Side-chain replacements in a minibinder for the glycerol-3-phosphate regulon repressor

The starting design is a helical minibinder of 91 residues, modelled with its first and third helices against the glycerol-3-phosphate regulon repressor of Pseudomonadota, possibly a single domain of that protein.

Target: MKAGDAIVLDAGTTMIELARQITHLPLRVITSDLHIALFLSEFKQIEVTIIGGRIDDSSQSCIGDHGRRLLQTIWPDLAFVSCNGWDLEKGITAPTEEKAALKRDLMANARRRILLADSSKYGAWSLFNIAPLASLTDIVTDAHLPDKTREALETLSPQLIIAD

Starting binder: SAREKRRFLELLASIITDLAARMIRDESEGNEEAAEEAIERVREEEREVRRKLREVEESGEGDEEEAREKMYSEFEEWSADVAEILEEFRQ

Here is the predicted structure of the unmutated complex.
């Protein structure tokens, strides 16, 4: 497997939008999202792997131990993940243990671990921890993040990227 | 909004450029000069698409949908150019 061409895409509408922008590139895409997998399967330059398992009705994405075992055997170059809440102290979090476990594994072996997070979800948290913020390589958010919060985040190891 | 779309596409361009450079570098043994040239071409393409996206934002006042469609068109052309550079280097 060549380094540099494997990316992991989490589920969600932001990730669907990202997928639409990479269709010309000769990539390997690994995803748990059924819509992303089906969409990208139409493009011959992209090799798609779906992380199988039980379908979560709310996200229409696969969850469970089967997909997690696959993720533990691969070394992607990029992982893009989302979250239900993110916070300096509590890290990134999810509302169910199964979602948190999968998102943790989506990132675990990736060279770059990129969080795409709405600033409105900063300071919110759900019951289950995915990872501390310091374990990420990049955090992408928007300009509505308060200046005090932005300054605090800039002291952490992840690169903070403001997309406004 | 067109501004939000422009910034999102610029972010993707930066990330994809870094990825393309790594792909070229990983295959550069015995061909280091050509690899450096290919990487510089990809970086030049990133600078150009950023410029074009900003021009679309500046000229698209009043019609957000038209601006977004033009931005997608510019980005699509850019991604195809990057793919071509990768293909040419691998030959």
């Amino acid at each position: 497997m060549k380094a540099g061409d494997a990316i992991v895409l989490d589920a969600g509408t932001t990730m669907i939008e990202l997928a639409r922008q990479i269709t010309h590139l000769p990539l390997r895409v690994i995803t748990s999202d059924l819509h992303i997998a089906l969409f990208l399967s139409e493009f011959k330059q992209i090799e798609v792997t779906i992380i199988g398992g039980r379908i979560d009705d709310s996200s229409q994405s696969c969850i469970g131990d089967h997909g997690r075992r696959l993720l533990q055997t691969i070394w992607p170059d990029l992982a893009f993940v989302s979250c239900n809440g993110w916070d300096l102290e509590k890290g990134i979090t999810a509302p169910t243990e199964e979602k948190a476990a999968l998102k943790r594994d989506l990132m675990a072996n990736a060279r770059r671990r990129i969080l795409l997070a709405d600033s409105s979800k900063y300071g919110a948290w759900s019951l289950f921890n995915i990872a501390p913020l310091a374990s990420l390589t990049d955090i992408v958010t928007d300009a509505h993040l308060p200046d005090k919060t932005r300054e605090a985040l800039e002291t952490l190891s992840p690169q903070l990227i403001i997309a406004d | 909004s067109a501004r939000e779309k422009r910034r999102f596409l610029e972010l993707l361009a930066s990330i994809i450029t870094d990825l393309a450079a790594r792909m070229i570098r990983d295959e550069s043994e015995g061909n280091e000069e050509a690899a450096e040239e290919a990487i510089e071409r990809v970086r030049e393409e990133e600078r150009e698409v950023r410029r074009k996206l900003r021009e679309v934002e500046e000229s698209g006042e009043g019609d957000e949908e038209e601006a977004r469609e033009k931005m997608y068109s510019e980005f699509e052309e850019w991604s195809a150019d990057v793919a071509e550079i990768l293909e040419e280097f691998r030959q």

The first helix lays Leu11 and Ile15 across a nonpolar patch of the target's strands, including Leu78, Phe80, Ile114, Val140 and Ile161. The third runs past the target's Gln21, His24, Leu25 and Pro26. All structures here are computed, and every verdict on binding is a prediction drawn from them, not a measurement. Each variant is made from and compared with the best design so far, called the template. Replaced residues are always the binder's.

Leu12 rests against the target's Gln21. Does Leu12Tyr make this a weaker binder?

Prediction: Yes, much weaker. The model cannot place the variant reliably, so its contacts are unknown. A large ring may not fit where leucine does.

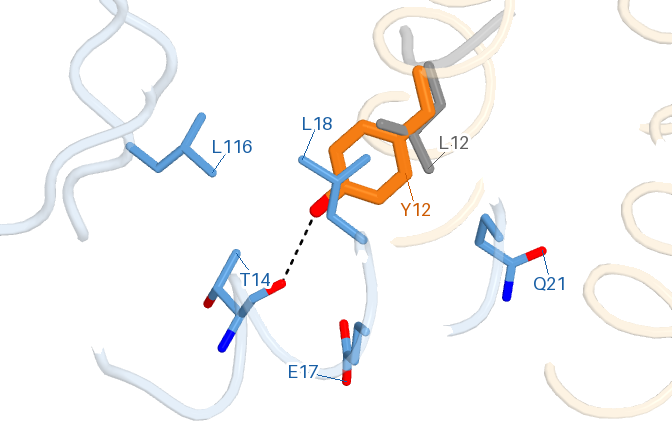
Leu12Tyr near target Glu17, Leu18 and Gln21, with the old side chain gray, the new one orange and target residues blue. These views use one predicted model apiece and draw its polar contacts as dashes; the text follows the consensus of the predictions, so the two can differ.

Leu11 touches the target's Val140 and Ile161. Does Leu11Trp damage binding?

Prediction: It doesn't; binding improves greatly. Tryptophan keeps those partners, reaches the target's Ile114 and Asp138, and hydrogen-bonds to the latter. Its broad ring probably covers more of the nonpolar patch while offering an NH to the polar edge. This variant becomes the template.

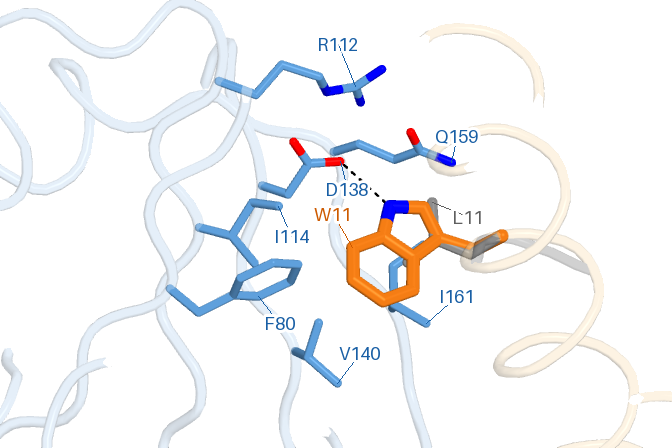
Leu11Trp among target Ile114, Asp138, Val140 and Ile161, with the old binder laid onto the new pose.

Asp18 forms a salt bridge with the target's Arg112, and Met23 lies against its Asp5 and Pro26. Do Asp18Glu and Met23Gln together help or harm?

Prediction: They harm binding severely. No dependable bound arrangement emerges, and this variant alone cannot divide the blame.

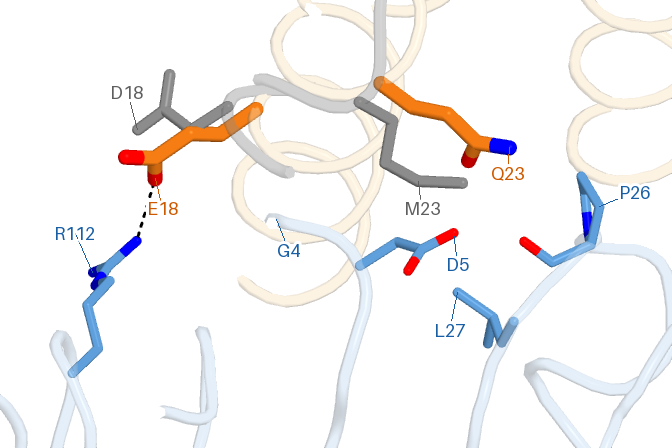
Asp18Glu and Met23Gln with target Asp5, Pro26 and Arg112.

Suppose Met23Gln alone, at that same spot by the target's Asp5 and Pro26, is said to impair recognition. True?

Prediction: True, recognition is impaired. Glutamine only grazes Asp5 and leaves Pro26. Methionine's flexible, nonpolar chain probably suits the proline ring better than an amide does.

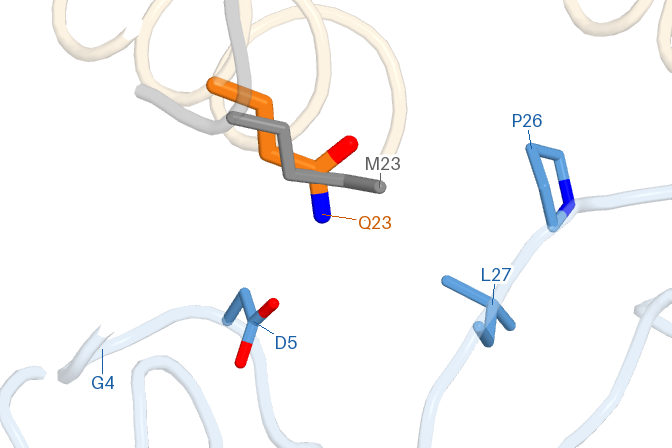
Met23Gln beside target Asp5 and Pro26.

Ile16 contacts the target's Leu25, while Phe75 just brushes its Gln21. Is the binder weaker with Ile16Val and Phe75Met?

Prediction: Yes, far weaker. Both new residues keep those contacts, though the binder's Glu76 loses its hydrogen bond to target His24. Smaller side chains might loosen the support between the helices, but neither replacement is isolated.

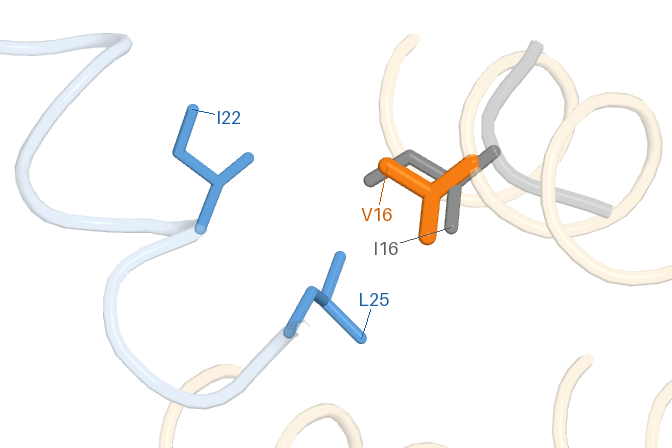
Ile16Val beside target Ile22 and Leu25.

Asp18 pairs with the target's Arg112. Does Asp18Glu by itself damage binding?

Prediction: It does; binding suffers. The salt bridge survives, so the contacts do not explain the loss. The longer chain may hold the same charge less comfortably.

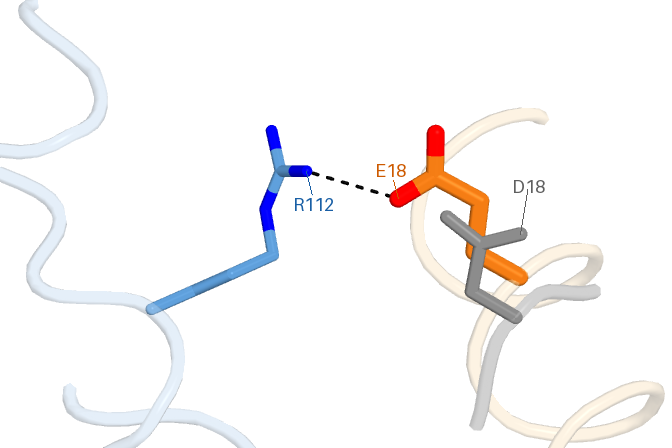
Asp18Glu opposite target Arg112.

Glu4 lies against the target's Ile162 and Ala163, and Glu76 hydrogen-bonds to its His24. Do Glu4Asn and Glu76Asp help or harm?

Prediction: They help. Asn4 stays by Ile162 and hydrogen-bonds to target Asp164, Asp76 keeps the bond to His24, and the binder's Ala83 now meets that histidine too. Removing a negative charge near Asp164 could be useful, although the credit belongs to the pair. Both are carried into the template.

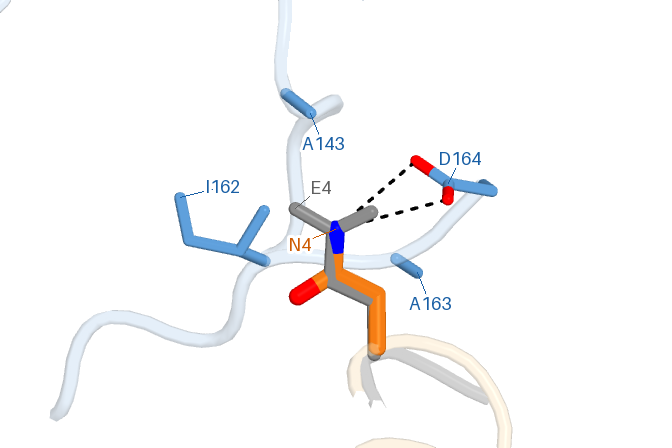
Glu4Asn near target Ile162, Ala163 and Asp164.

Leu12 now nestles against the target's Leu18 and Gln21. Is it true that Leu12Gln would impair recognition?

Prediction: True, and badly. Glutamine hydrogen-bonds to Gln21 but gives up Leu18. Taken with the tyrosine result, this suggests a site that needs a nonpolar side chain of moderate size.

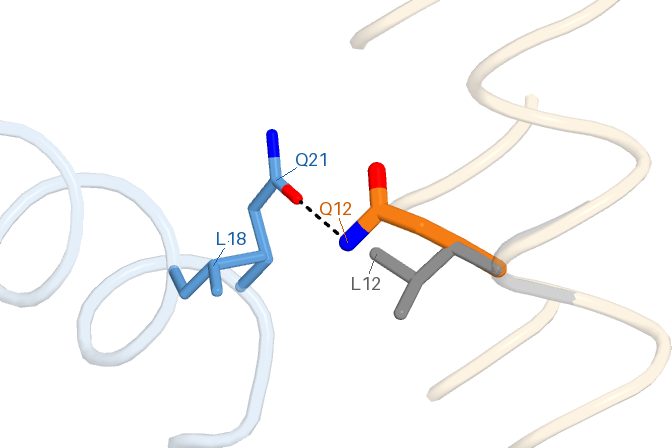
Leu12Gln with target Leu18 and Gln21.

Phe8 covers the target's Val140, Ile161 and Ala163, and Ala80 touches its His24. Do Phe8Tyr and Ala80Lys weaken the binder?

Prediction: Not weaker, just about equivalent. Both positions keep their partners, and tyrosine presumably supplies the same aromatic surface. The template stays.

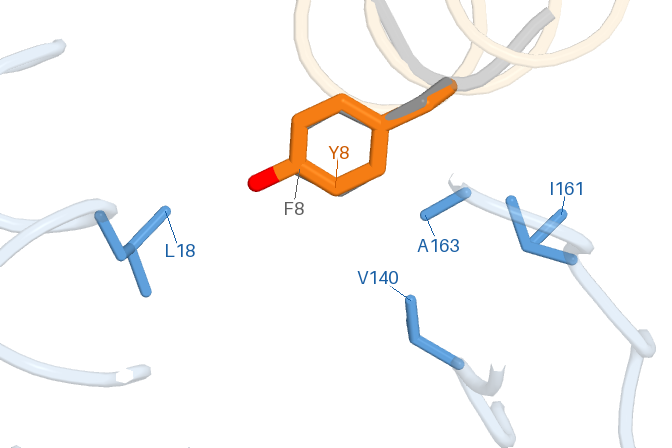
Phe8Tyr near target Val140, Ile161 and Ala163.

Leu19 sits against the target's Asp5, Ile7 and Asp77. Does Leu19Pro damage binding?

Prediction: It does; binding suffers heavily. Proline retains only Asp77, and the binder's Leu12 loses target Gln21. Lacking a backbone NH, proline probably distorts the first helix as well as reaching less far.

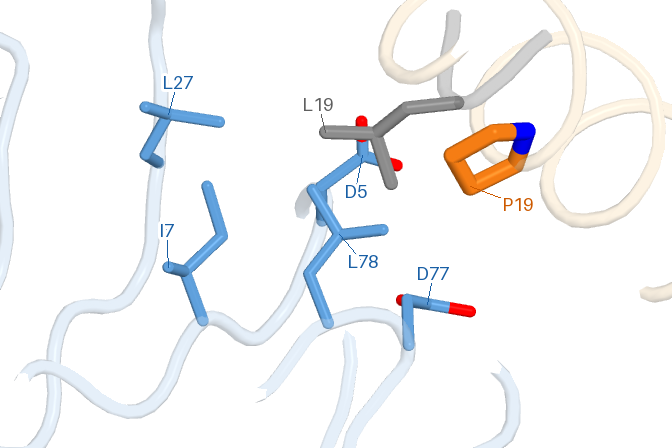
Leu19Pro near target Asp5, Ile7 and Asp77.

Ala34, in the second helix, has no lasting contact with the target, and Ser79 skims the target's Gln21, His24 and Leu25. Do Ala34Leu and Ser79Val help or harm?

Prediction: They harm. Leu34 remains away from the interface. Val79 presses on His24 and Leu25, but the binder's Val82 loses Leu25 and Asn4 loses its hydrogen bond. The branched valine may crowd its neighbours, though Leu34 could also contribute.

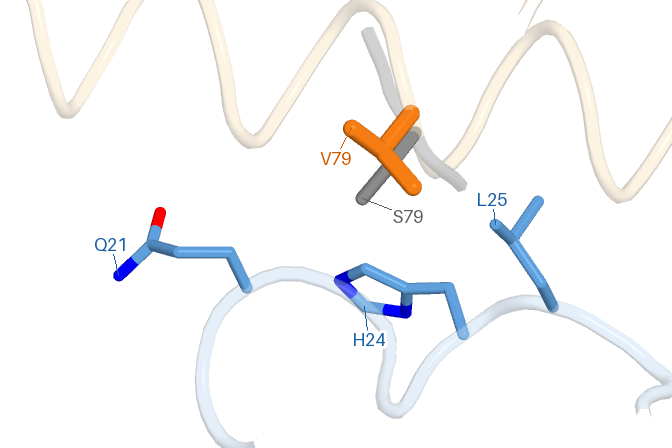
Ser79Val beside target Gln21, His24 and Leu25.

Lys5 scarcely reaches the target's Asp164, while Ile16 meets its Leu25. Would Lys5Tyr with Ile16Val impair recognition?

Prediction: Yes, recognition is impaired. Tyr5 only brushes target Gln21, Val16 still meets Leu25, and Asn4's hydrogen bond disappears. Ile16Val has now appeared in two weaker variants, which casts suspicion on the shorter side chain without isolating it.

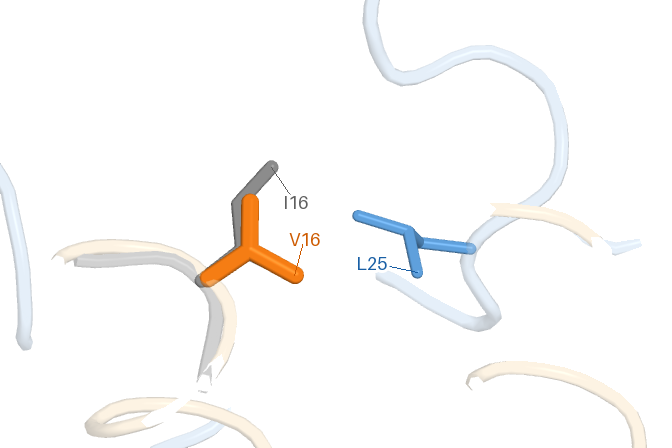
Ile16Val next to target Leu25.

Ala80 touches the target's His24. Does Ala80Lys alone make a weaker binder?

Prediction: No, an essentially equivalent one. Lysine keeps that contact, perhaps with its charged tip out in solvent. The template keeps alanine.

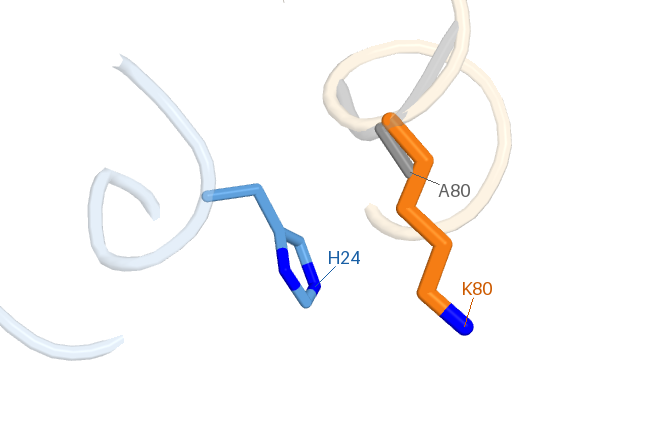
Ala80Lys beside target His24.

Phe8 spans the target's Val140, Ile161 and Ala163, and Met23 adjoins its Asp5 and Pro26. Do Phe8Asp and Met23Lys damage binding?

Prediction: They do, severely. Lys23 keeps Pro26 and forms a salt bridge with Asp5, but Asp8 holds on to Ala163 alone. Trading a ring for a small charged group on a nonpolar patch is a likely cost, although Lys23 may share responsibility.

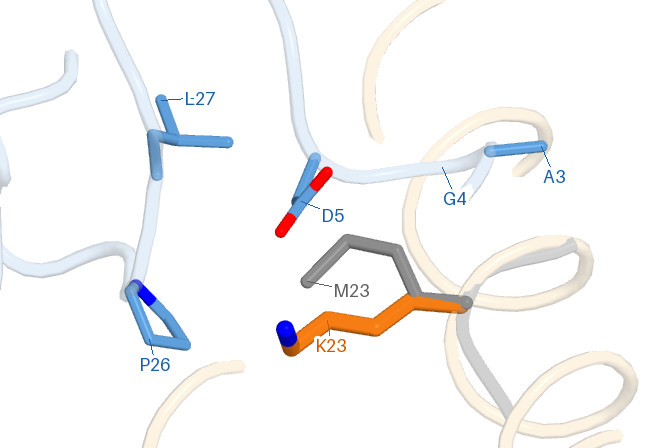
Met23Lys near target Asp5, Pro26 and Leu27.

Lys5 is at the fringe by the target's Asp164, and Phe8 lies over its Val140, Ile161 and Ala163. Do Lys5Tyr and Phe8Tyr help or harm?

Prediction: Neither, really. Tyr8 keeps those partners and hydrogen-bonds to target Gln21, while Tyr5 makes only glancing contacts. Lys5Tyr being tolerated here further implicates Ile16Val in the earlier loss. The template is unchanged.

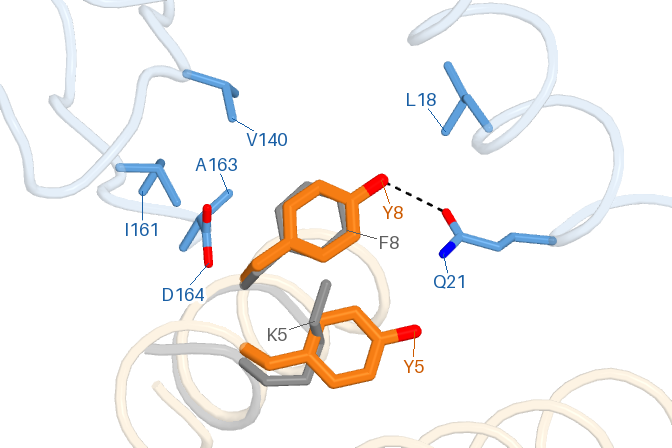
Lys5Tyr and Phe8Tyr among target Gln21, Val140, Ile161 and Ala163.

Ser79 lightly touches the target's Gln21, His24 and Leu25, and Ala80 meets that same His24. Is it true that Ser79Val with Ala80Lys would impair recognition?

Prediction: True. Val79 contacts Leu25 and Lys80 stays by His24, but the binder's Asp76 loses its hydrogen bond to His24 and Ala83 loses Leu25. Since Ala80Lys alone makes little difference, valine is the likely cause, perhaps by nudging the third helix out of place.

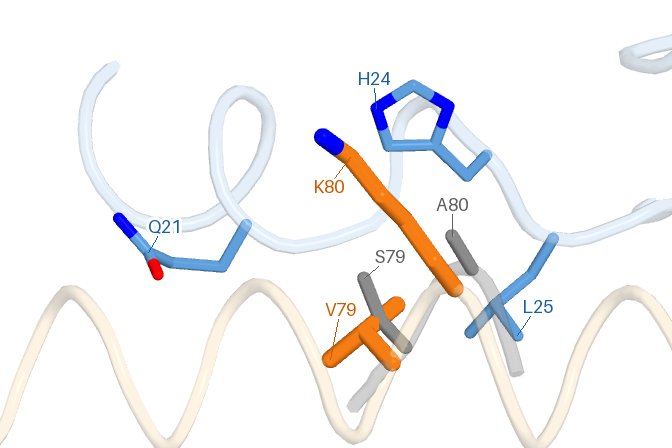
Ser79Val and Ala80Lys with target Gln21, His24 and Leu25.

The best design overall carries Glu4Asn, Leu11Trp and Glu76Asp. It is predicted to bind far better than the starting design, with a confidently modelled interface.

Final binder: SARNKRRFLEWLASIITDLAARMIRDESEGNEEAAEEAIERVREEEREVRRKLREVEESGEGDEEEAREKMYSEFDEWSADVAEILEEFRQ

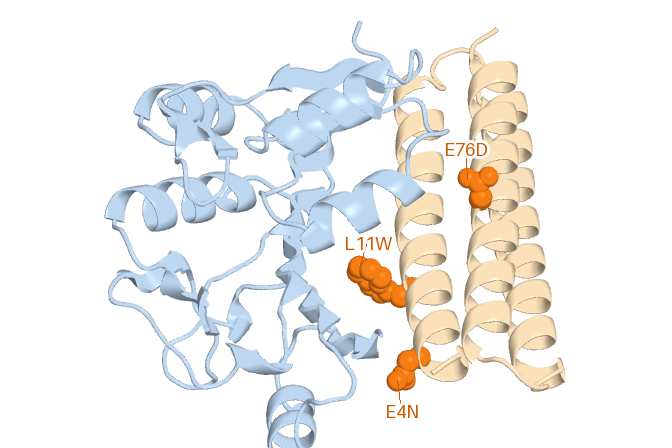
The final complex, with the target pale blue, the binder pale orange and side chains that differ from the start as orange spheres.

For this target, the predictions favor aromatic cover over the strand patch: tryptophan at binder position 11, reaching target Ile114, Val140 and Ile161 and bonding to Asp138, and phenylalanine or tyrosine at position 8. Further along the first helix they favor nonpolar side chains, namely leucine at 12 and 19, methionine at 23 and probably isoleucine at 16. At the polar edges, they prefer aspartate to glutamate at 18, and favor the pairing of Asn4 and Asp76, which bond to the target's Asp164 and His24. Positions 5 and 80 appear more forgiving.

The predictions argue against tyrosine or glutamine at 12, proline at 19, glutamine at 23, probably valine at 79, and the combination of charged residues at 8 and 23. A new hydrogen bond or salt bridge is not, in these models, enough to rescue a variant that gives up nonpolar contact.